Nanobody design against a putative AraC family transcriptional regulator

The target was a putative AraC family transcriptional regulator from an unclassified Dietzia, possibly a single domain of the protein.

Target sequence: MTSARPTTPDRHRRDRQRMQQHLRENLSDSSLSVAASSAALFMSVRYVQKVFAQAGTTPMAWLVDCRIGEARRLLGETSLPIGEVARMVGYRDTAQFSRSFKSRTGCSPSAFRGGRSTSIS

Starting nanobody, numbered sequentially and not by an antibody scheme: QVKLEESGGGLVQAGGSLRLSCAASGRTDDIYNMGWFRQTPGKERELVAAIGLSSDSTHYADSVKGRFTISRDNAKSTVYLQMNSLKPEDTAVYYCAASDDDSGEAYWGPGTQVTVSS

The predicted pose of the binder on its target:
């Protein structure tokens, strides 16, 4: 932080990062919403959408990417059942998780885990 | 560029009511949210209630839901906090806050003391 007031782009970046951290810290909560998260940080939903748009994304898209990223880690690092991984990353419905995972990664969670277990280096 | 001034604080018995007012002046065109925070000595400032400028959408902390009501007078750039059924734990300095929809800049009032005696 400089000795002067942050510029508008600096403030937008910090606020986006604050929301990203909040979403990441709470990603396992299946009831997490942009509206509730925005209110918790004293930001409007409109403002939050704007600062994420400046980074080429939306808060919901970023949250899904964050959840799928964590799911990839759990699938590679643990032997937890697929349904348990889904719940740990905020999905109530294992089928919905599997669809989101495949949409983002190109394969099902079980296929992802199978591929990783055969690639020992 | 935005100045906030609170009024209406004071001493009240438990179970009583107070109404806080916050007047905003200066360049208020870009203010998107207004709200109230409170702080007790040795603790961090906490959000109490917030209201959106265009939608009148509201948010309340769990500890005040059903007892406090935030409202706004658009013509006067004034926000109110009606505090009913006050408890000793509501004792704090209450700060009006506003945030800019474009820059995200936060503005704070100097605060007003609310003391709830048992």
């Amino acid at each position: 932080m400089t000795s002067a007031r942050p510029t508008t782009p600096d403030r937008h970046r910090r606020d986006r990062q604050r929301m990203q951290q909040h979403l990441r810290e709470n990603l396992s909560d299946s009831s997490l919403s942009v509206a509730a998260s925005s209110a918790a940080l004293f930001m409007s939903v409109r403002y939050v959408q704007k600062v994420f748009a400046q980074a080429g994304t939306t808060p919901m898209a970023w949250l899904v990417d964050c959840r799928i990223g964590e799911a990839r880690r759990l699938l590679g690092e643990t032997s937890l059942p697929i349904g348990e991984v889904a719940r740990m990353v905020g999905y109530r419905d294992t089928a919905q998780f599997s669809r989101s995972f495949k949409s983002r990664t190109g394969c099902s969670p079980s296929a992802f885990r199978g591929g990783r277990s055969t690639s020992i280096s | 560029q935005v100045k906030l001034e609170e009024s209406g604080g004071g001493l009240v018995q438990a179970g009583g009511s107070l109404r806080l007012s916050c007047a905003a002046s200066g360049r208020t065109d870009d203010i998107y949210n207004m709200g109230w925070f409170r702080q007790t000595p040795g603790k961090e400032r906490e959000l109490v209630a917030a209201i959106g400028l265009s939608s009148d959408s509201t948010h309340y902390a769990d500890s005040v839901k059903g007892r406090f009501t935030i409202s706004r007078d658009n013509a006067k750039s004034t926000v109110y906090l009606q505090m009913n059924s006050l408890k000793p734990e509501d004792t704090a300095v209450y700060y009006c806050a506003a945030s800019d929809d474009d820059s995200g800049e936060a503005y704070w009032g100097p605060g007003t003391q609310v003391t709830v005696s048992s």

All structures and binding changes described here were computational predictions, and none was measured in the lab.

Round 1 tested E105->Y in the binder's CDR3, and the predicted verdict was reduced binding. E105 had formed a salt bridge with target R5 and rested against target R11, whereas the variant could not be placed on the target with confidence. Tyrosine removed a negative charge from beside these arginines, which probably explained the loss. The starting design remained the parent sequence, the best design so far and the basis for the next change.

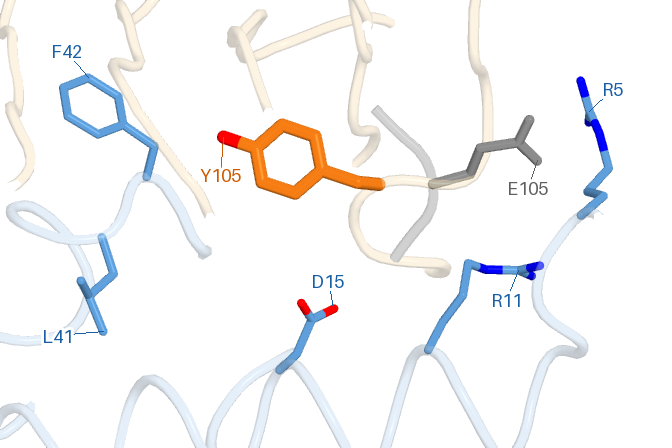
E105->Y near target R5, R11 and D15, with the old side chain in gray, the new one in orange and target residues in blue. These views use one predicted model apiece and draw its polar contacts as dashes; some don't hold up in repeat predictions, and the text doesn't count them.

Round 2 combined G35->H + H59->W + S103->H and was flagged for a possible loss of predicted affinity. In the parent sequence, G35 had grazed target F42, H59 in CDR2 had lain against target A39, and S103 had made a backbone hydrogen bond to target R11. The variant had no reliable pose. Each replacement was larger, so crowding was plausible, but no single change could be blamed. None was kept.

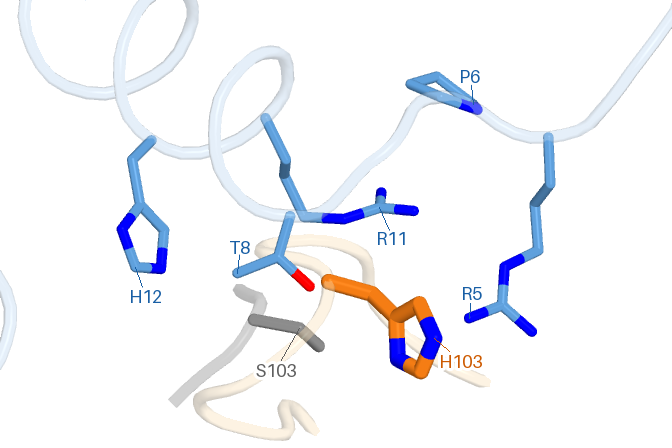
S103->H near target T8, R11 and H12, with the variant laid onto the earlier design's pose.

In round 3, the S99->W + D101->I + D102->S mutant was expected to bind less avidly than the parent sequence. Binder S99 had touched target F42, while D101 and D102 had formed salt bridges with target R46 and K50, respectively. D102 also had a backbone hydrogen bond to target H12. No dependable binding mode emerged for the mutant, which was dropped. Losing the acidic partners of a basic patch was one likely cause, and the bulky tryptophan beside F42 was another.

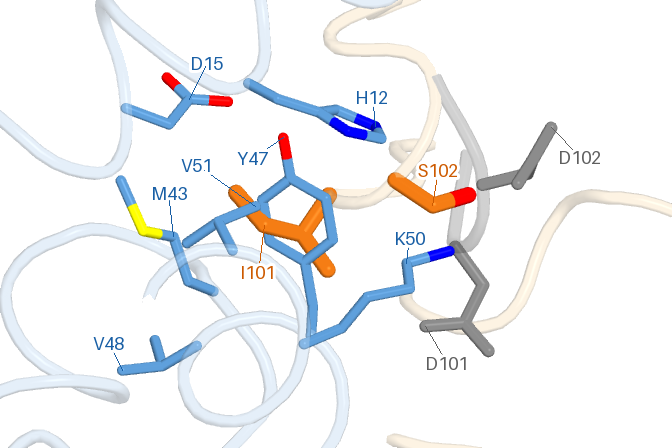
D101->I + D102->S near target H12, Y47 and K50, with the variant laid onto the earlier design's pose.

In round 4, N33->F in CDR1 left the binder's predicted hold on the target about as it was. The asparagine had lain against target F42, and phenylalanine extended that contact to target A39, M43 and S44. Binder H59 also reached target A40 and S99 hydrogen-bonded to the backbone of target F42, but D102 lost its bond to target H12. The ring suited this largely nonpolar patch chemically, yet the broader contact brought no clear benefit, and N33 stayed.

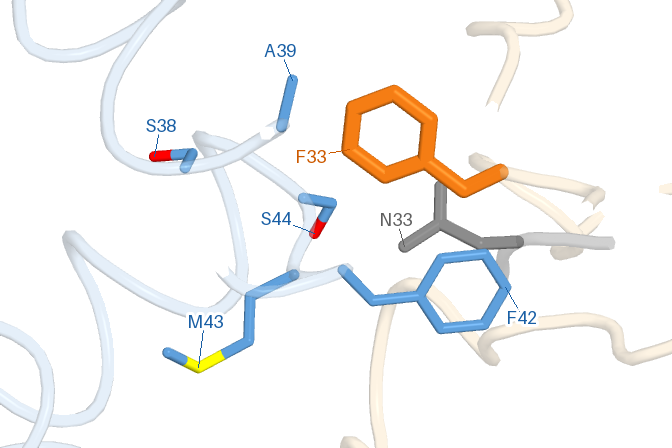
N33->F beside target A39, F42, M43 and S44.

Round 5 evaluated G35->N + A97->L + S103->Y, which was predicted to hurt binding. Binder A97 had sat against target F42, with G35 at the edge of the same residue, and S103 had bonded to target R11. The variant's position on the target was uncertain. Enlarging G35 and A97 may have filled space that F42 needed, although the tyrosine at 103 could also have been responsible. The parent sequence was retained.

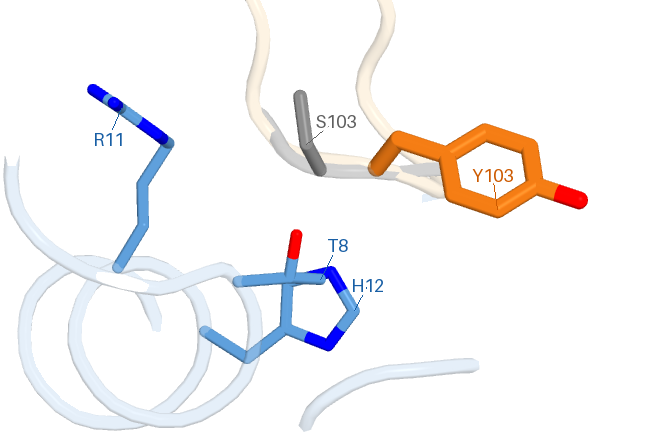
S103->Y near target T8, R11 and H12, with the variant laid onto the earlier design's pose.

Round 6 compared G104->S with the parent sequence, and its modelled binding was judged about equivalent. The glycine had only brushed target R11, D15 and Y47. Serine hydrogen-bonded to target D15 and touched target M43. Elsewhere, binder L47 and H59 reached target A40 and D101 gained a backbone hydrogen bond to target S44, while D102 lost its bond to target H12. Position 104 appeared to have room for a small polar side chain, but the change was not adopted.

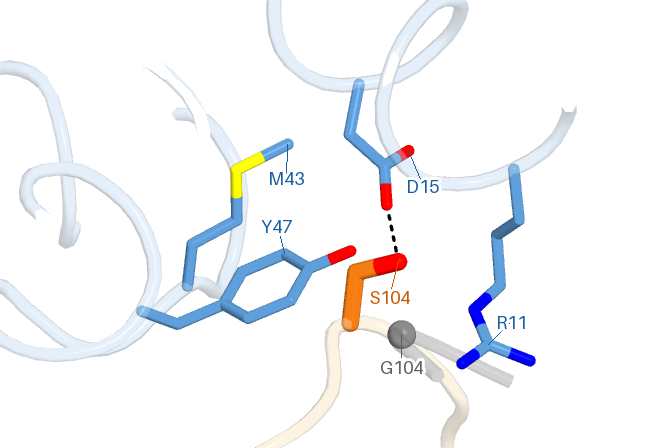
G104->S among target R11, D15, M43 and Y47.

For D102->P in round 7, the computed verdict was reduced binding. The aspartate had supplied a salt bridge to target K50 and a backbone hydrogen bond to target H12, and the proline variant gave no trustworthy pose. Proline has no charge or backbone NH and restricts the shape of a loop, any of which could have mattered. D102 was kept.

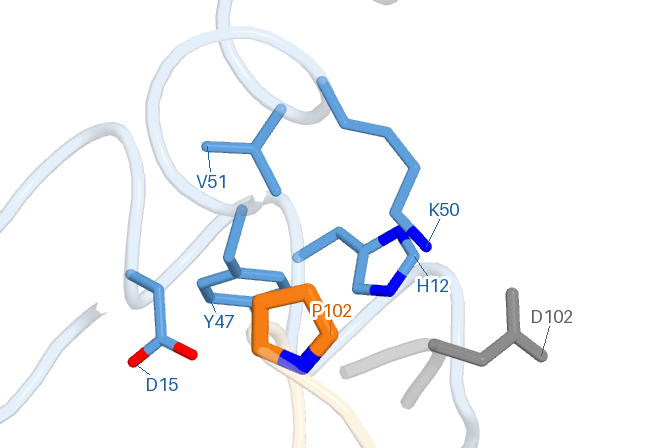
D102->P near target H12, Y47 and K50, with the variant laid onto the earlier design's pose.

In round 8, G104->W was flagged for a possible drop in predicted affinity. Glycine had sat lightly against target R11, D15 and Y47, and with tryptophan the complex could not be modelled confidently. Since serine had been tolerated, the likely problem was the size of the indole ring and not the loss of glycine's flexibility. The change was discarded.

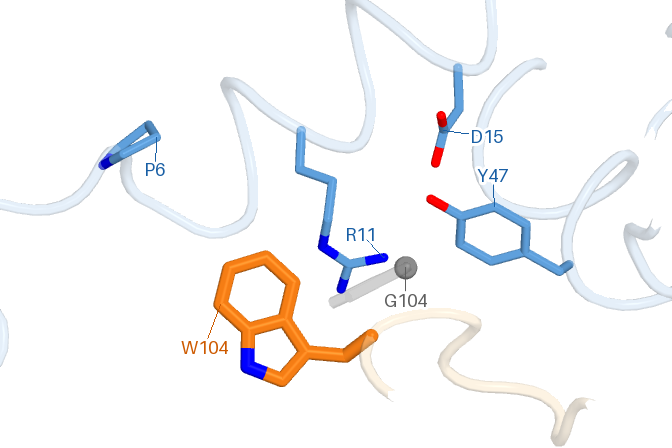
G104->W near target R11, D15 and Y47.

In round 9, the S103->N mutant was expected to bind about as well as the parent sequence. Serine had made a backbone hydrogen bond to target R11, but the asparagine variant's pose was too uncertain to show whether that bond survived. This was only weak evidence that another modest polar residue could fit, and it was not carried forward.

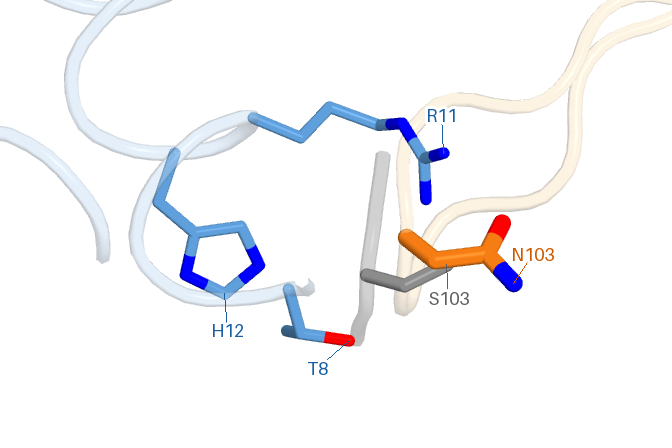
S103->N near target T8, R11 and H12.

In round 10, S103->T tightened the binder's predicted hold on the target. Threonine only skimmed target T8, R11 and H12, along with Y47, and serine's backbone hydrogen bond to R11 was absent from this model. The new contacts were elsewhere: binder N33 touched target M43 and hydrogen-bonded to its backbone, and H59 reached target A40. The local contacts did not explain the gain, although a branched side chain may have steadied CDR3. This variant became the parent sequence.

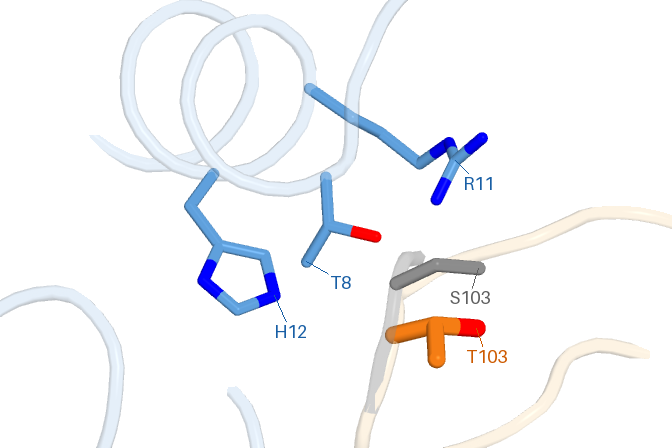
S103->T near target T8, R11 and H12.

Round 11 evaluated Y32->W + N33->W + H59->I, which was predicted to hurt binding severely. Binder Y32 had been in slight contact with target S44 and R46, and H59 had covered target A39 and A40. N33 had lain along target F42, M43 and S44, hydrogen-bonding to the backbone of F42 and M43. No credible pose was found for the variant, and it was set aside. Adjacent tryptophans may have been too large for this target loop, but their effect could not be separated from the loss of H59.

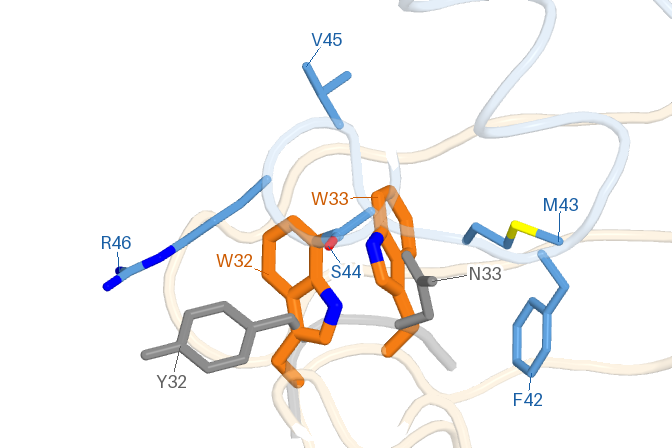
Y32->W + N33->W near target F42, M43, S44 and R46.

Round 12 compared N33->I with the parent sequence, and its modelled binding was judged far better. Isoleucine gave up asparagine's hydrogen bonds to the target backbone but kept the contact with target F42, M43 and S44. Binder Y32 also settled against target R46, and D101 gained a backbone hydrogen bond to target K50. The hydrogen bonds at 33 were evidently dispensable. A compact hydrophobic side chain probably fitted beside F42 better than an amide, without the bulk of the phenylalanine tried earlier. I33 entered the parent sequence.

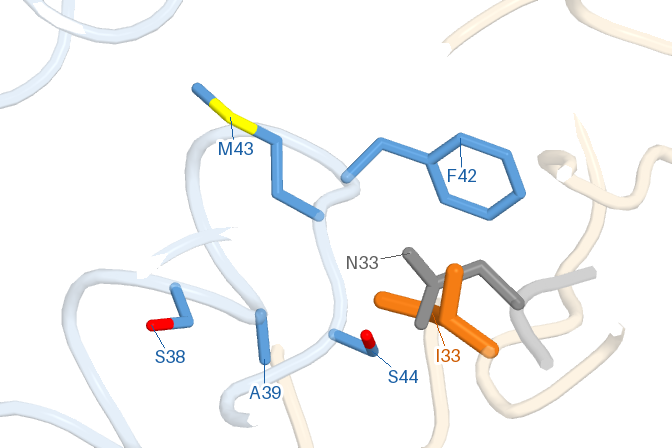
N33->I against target F42, M43 and S44.

Round 13 combined Y32->D + S99->P + G104->N, and the predicted verdict was improved binding. Y32 had leaned on and hydrogen-bonded to target R46, whereas D32 just grazed target S44. P99 touched target F42 as serine had, and N104 turned glycine's glancing contacts into packing against target M43 and Y47. Binder D101 lost hydrogen bonds to target S44 and K50, and D102 lost its bond to target H12. The packing at 104, a stiffer CDR3 or extra negative charge near a basic surface could each have helped, but none was isolated. All three changes were carried forward.

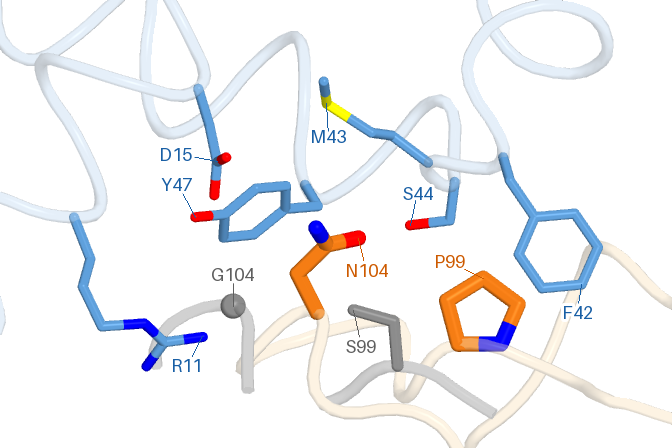
S99->P + G104->N near target F42, M43 and Y47.

In round 14, D102->E + T103->S + N104->K was flagged for a possible loss of predicted affinity. D102 had held target K50 through a salt bridge and a backbone hydrogen bond, and T103 in this parent sequence had a backbone hydrogen bond to target R11. Neither replacement kept a stable contact. K104 left target M43 and Y47 for R11, and binder E105 lost the salt bridge it had by then formed with R11. Binder D32 gained contact with target S44 and bonds to the backbone of V45 and R46, apparently without compensating. A lysine beside an arginine may have been unfavorable, and keeping the charge at 102 did not preserve its salt bridge in this combination. The set was rejected.

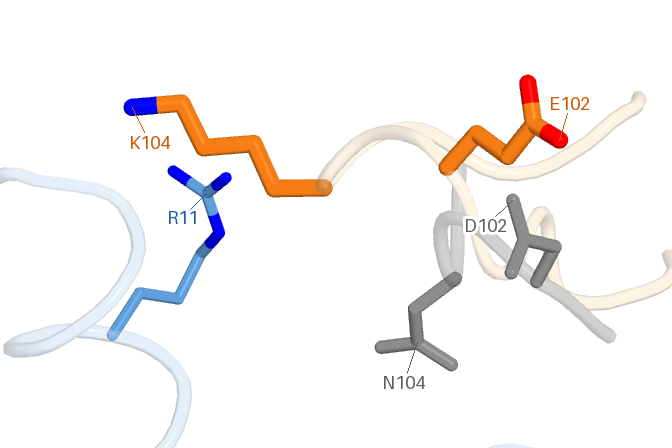
D102->E + N104->K with target R11, the old binder laid onto the new pose.

In round 15, the I33->F mutant was expected to bind less avidly than the parent sequence. Isoleucine had rested on target F42 and S44, while phenylalanine lay against target A35, S38, A39 and V45. Binder D32 gained hydrogen bonds to target S44 and the backbone of V45, but E105 lost its salt bridge with target R11. The ring seemed to shift the interface away from its earlier fit around F42. As in round 4, touching more residues did not make phenylalanine an improvement, and I33 stayed.

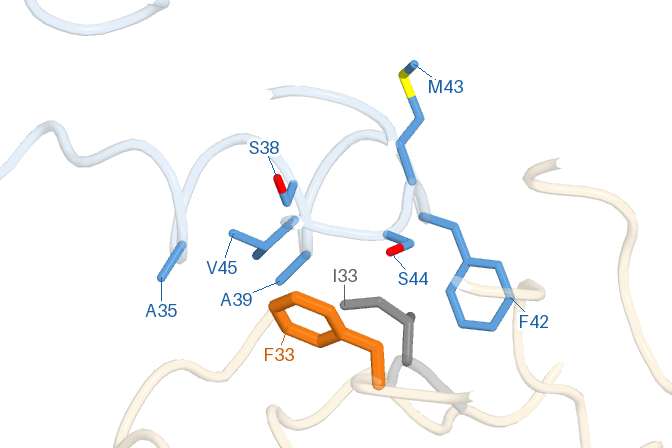
I33->F among target A35, S38, A39, F42 and V45.

In round 16, P99->A left the predicted hold on the target essentially unchanged. Alanine touched target F42 as proline had, and binder I33 additionally reached target A39. This suggested that a small side chain sufficed here and that proline's rigidity was not essential. The parent sequence kept P99.

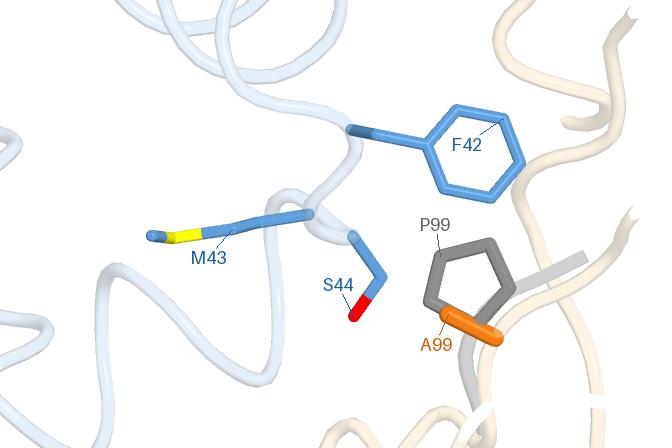
P99->A near target F42, M43 and S44.

Round 17 evaluated D29->F in CDR1, which was predicted neither to help nor to hurt binding. Neither residue made lasting contact with the target, although a hydrogen bond appeared between the backbones of binder D101 and target Y47. Position 29 seemed to lie outside the interface, where an aromatic ring had nothing to bury against. The change was not kept.

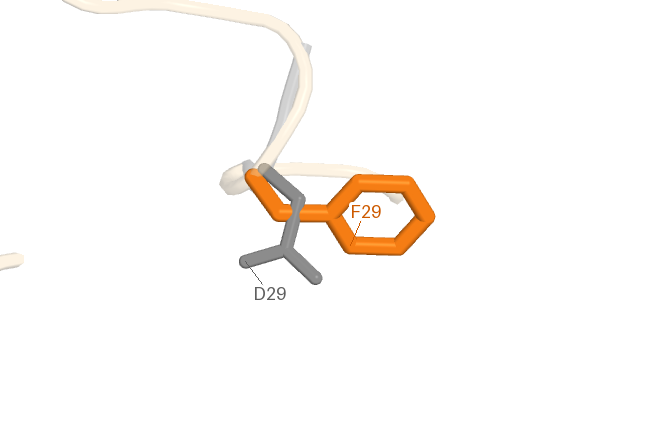
D29->F, with no target residue close enough to be drawn.

Round 18 compared T103->Y with the parent sequence, and its modelled binding was judged worse. Threonine's backbone hydrogen bond to target R11 disappeared, and tyrosine made only marginal contact with target R11 and Y47. The large ring probably kept this part of CDR3 from sitting close to the target, in keeping with the combinations that had placed histidine or tyrosine here. T103 was retained.

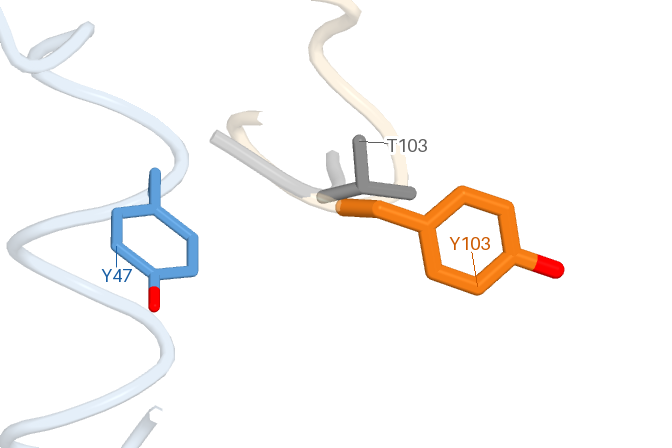
T103->Y beside target Y47.

The best design overall came from round 13 and carried Y32->D + N33->I + S99->P + S103->T + G104->N. It was predicted to bind far better than the starting nanobody, with a confidently modelled interface.

Final sequence: QVKLEESGGGLVQAGGSLRLSCAASGRTDDIDIMGWFRQTPGKERELVAAIGLSSDSTHYADSVKGRFTISRDNAKSTVYLQMNSLKPEDTAVYYCAAPDDDTNEAYWGPGTQVTVSS

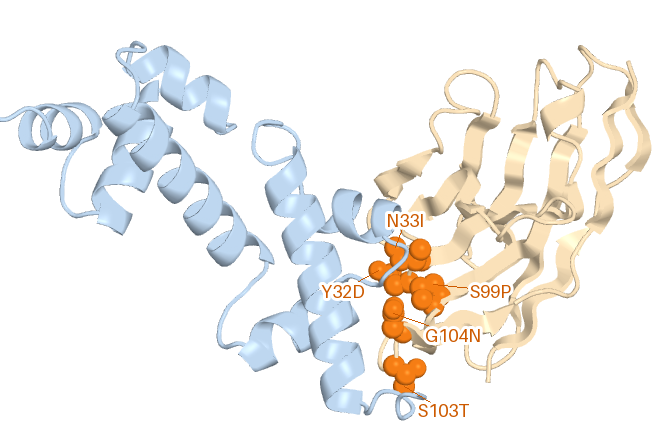
The whole final complex, with the target in pale blue, the binder in pale orange and side chains that differ from the start as orange spheres.

The predictions favored a binder that enclosed target F42 in a nonpolar pocket, formed here by binder I33, F37, L47, A50, A97 and P99. Position 33 did best with the compact, branched isoleucine, and position 99 accepted proline or alanine. Alongside the pocket, binder S57 covered target A35, and H59 covered target A39 and A40.

They also favored acidic CDR3 residues facing the target's basic side chains, with binder D101 paired to target R46, D102 to K50 and E105 to R11. Between these, threonine was preferred at 103, and a modest, neutral polar residue suited 104, where asparagine lay against target M43 and Y47.

The changes to avoid on predicted binding were replacing D102 or E105 with uncharged residues and placing large aromatics at 103 or 104, or at 33 in place of isoleucine. Removing D101, enlarging positions 35 and 97, replacing H59 and putting lysine at 104 were also suspect, but were tested only in combinations.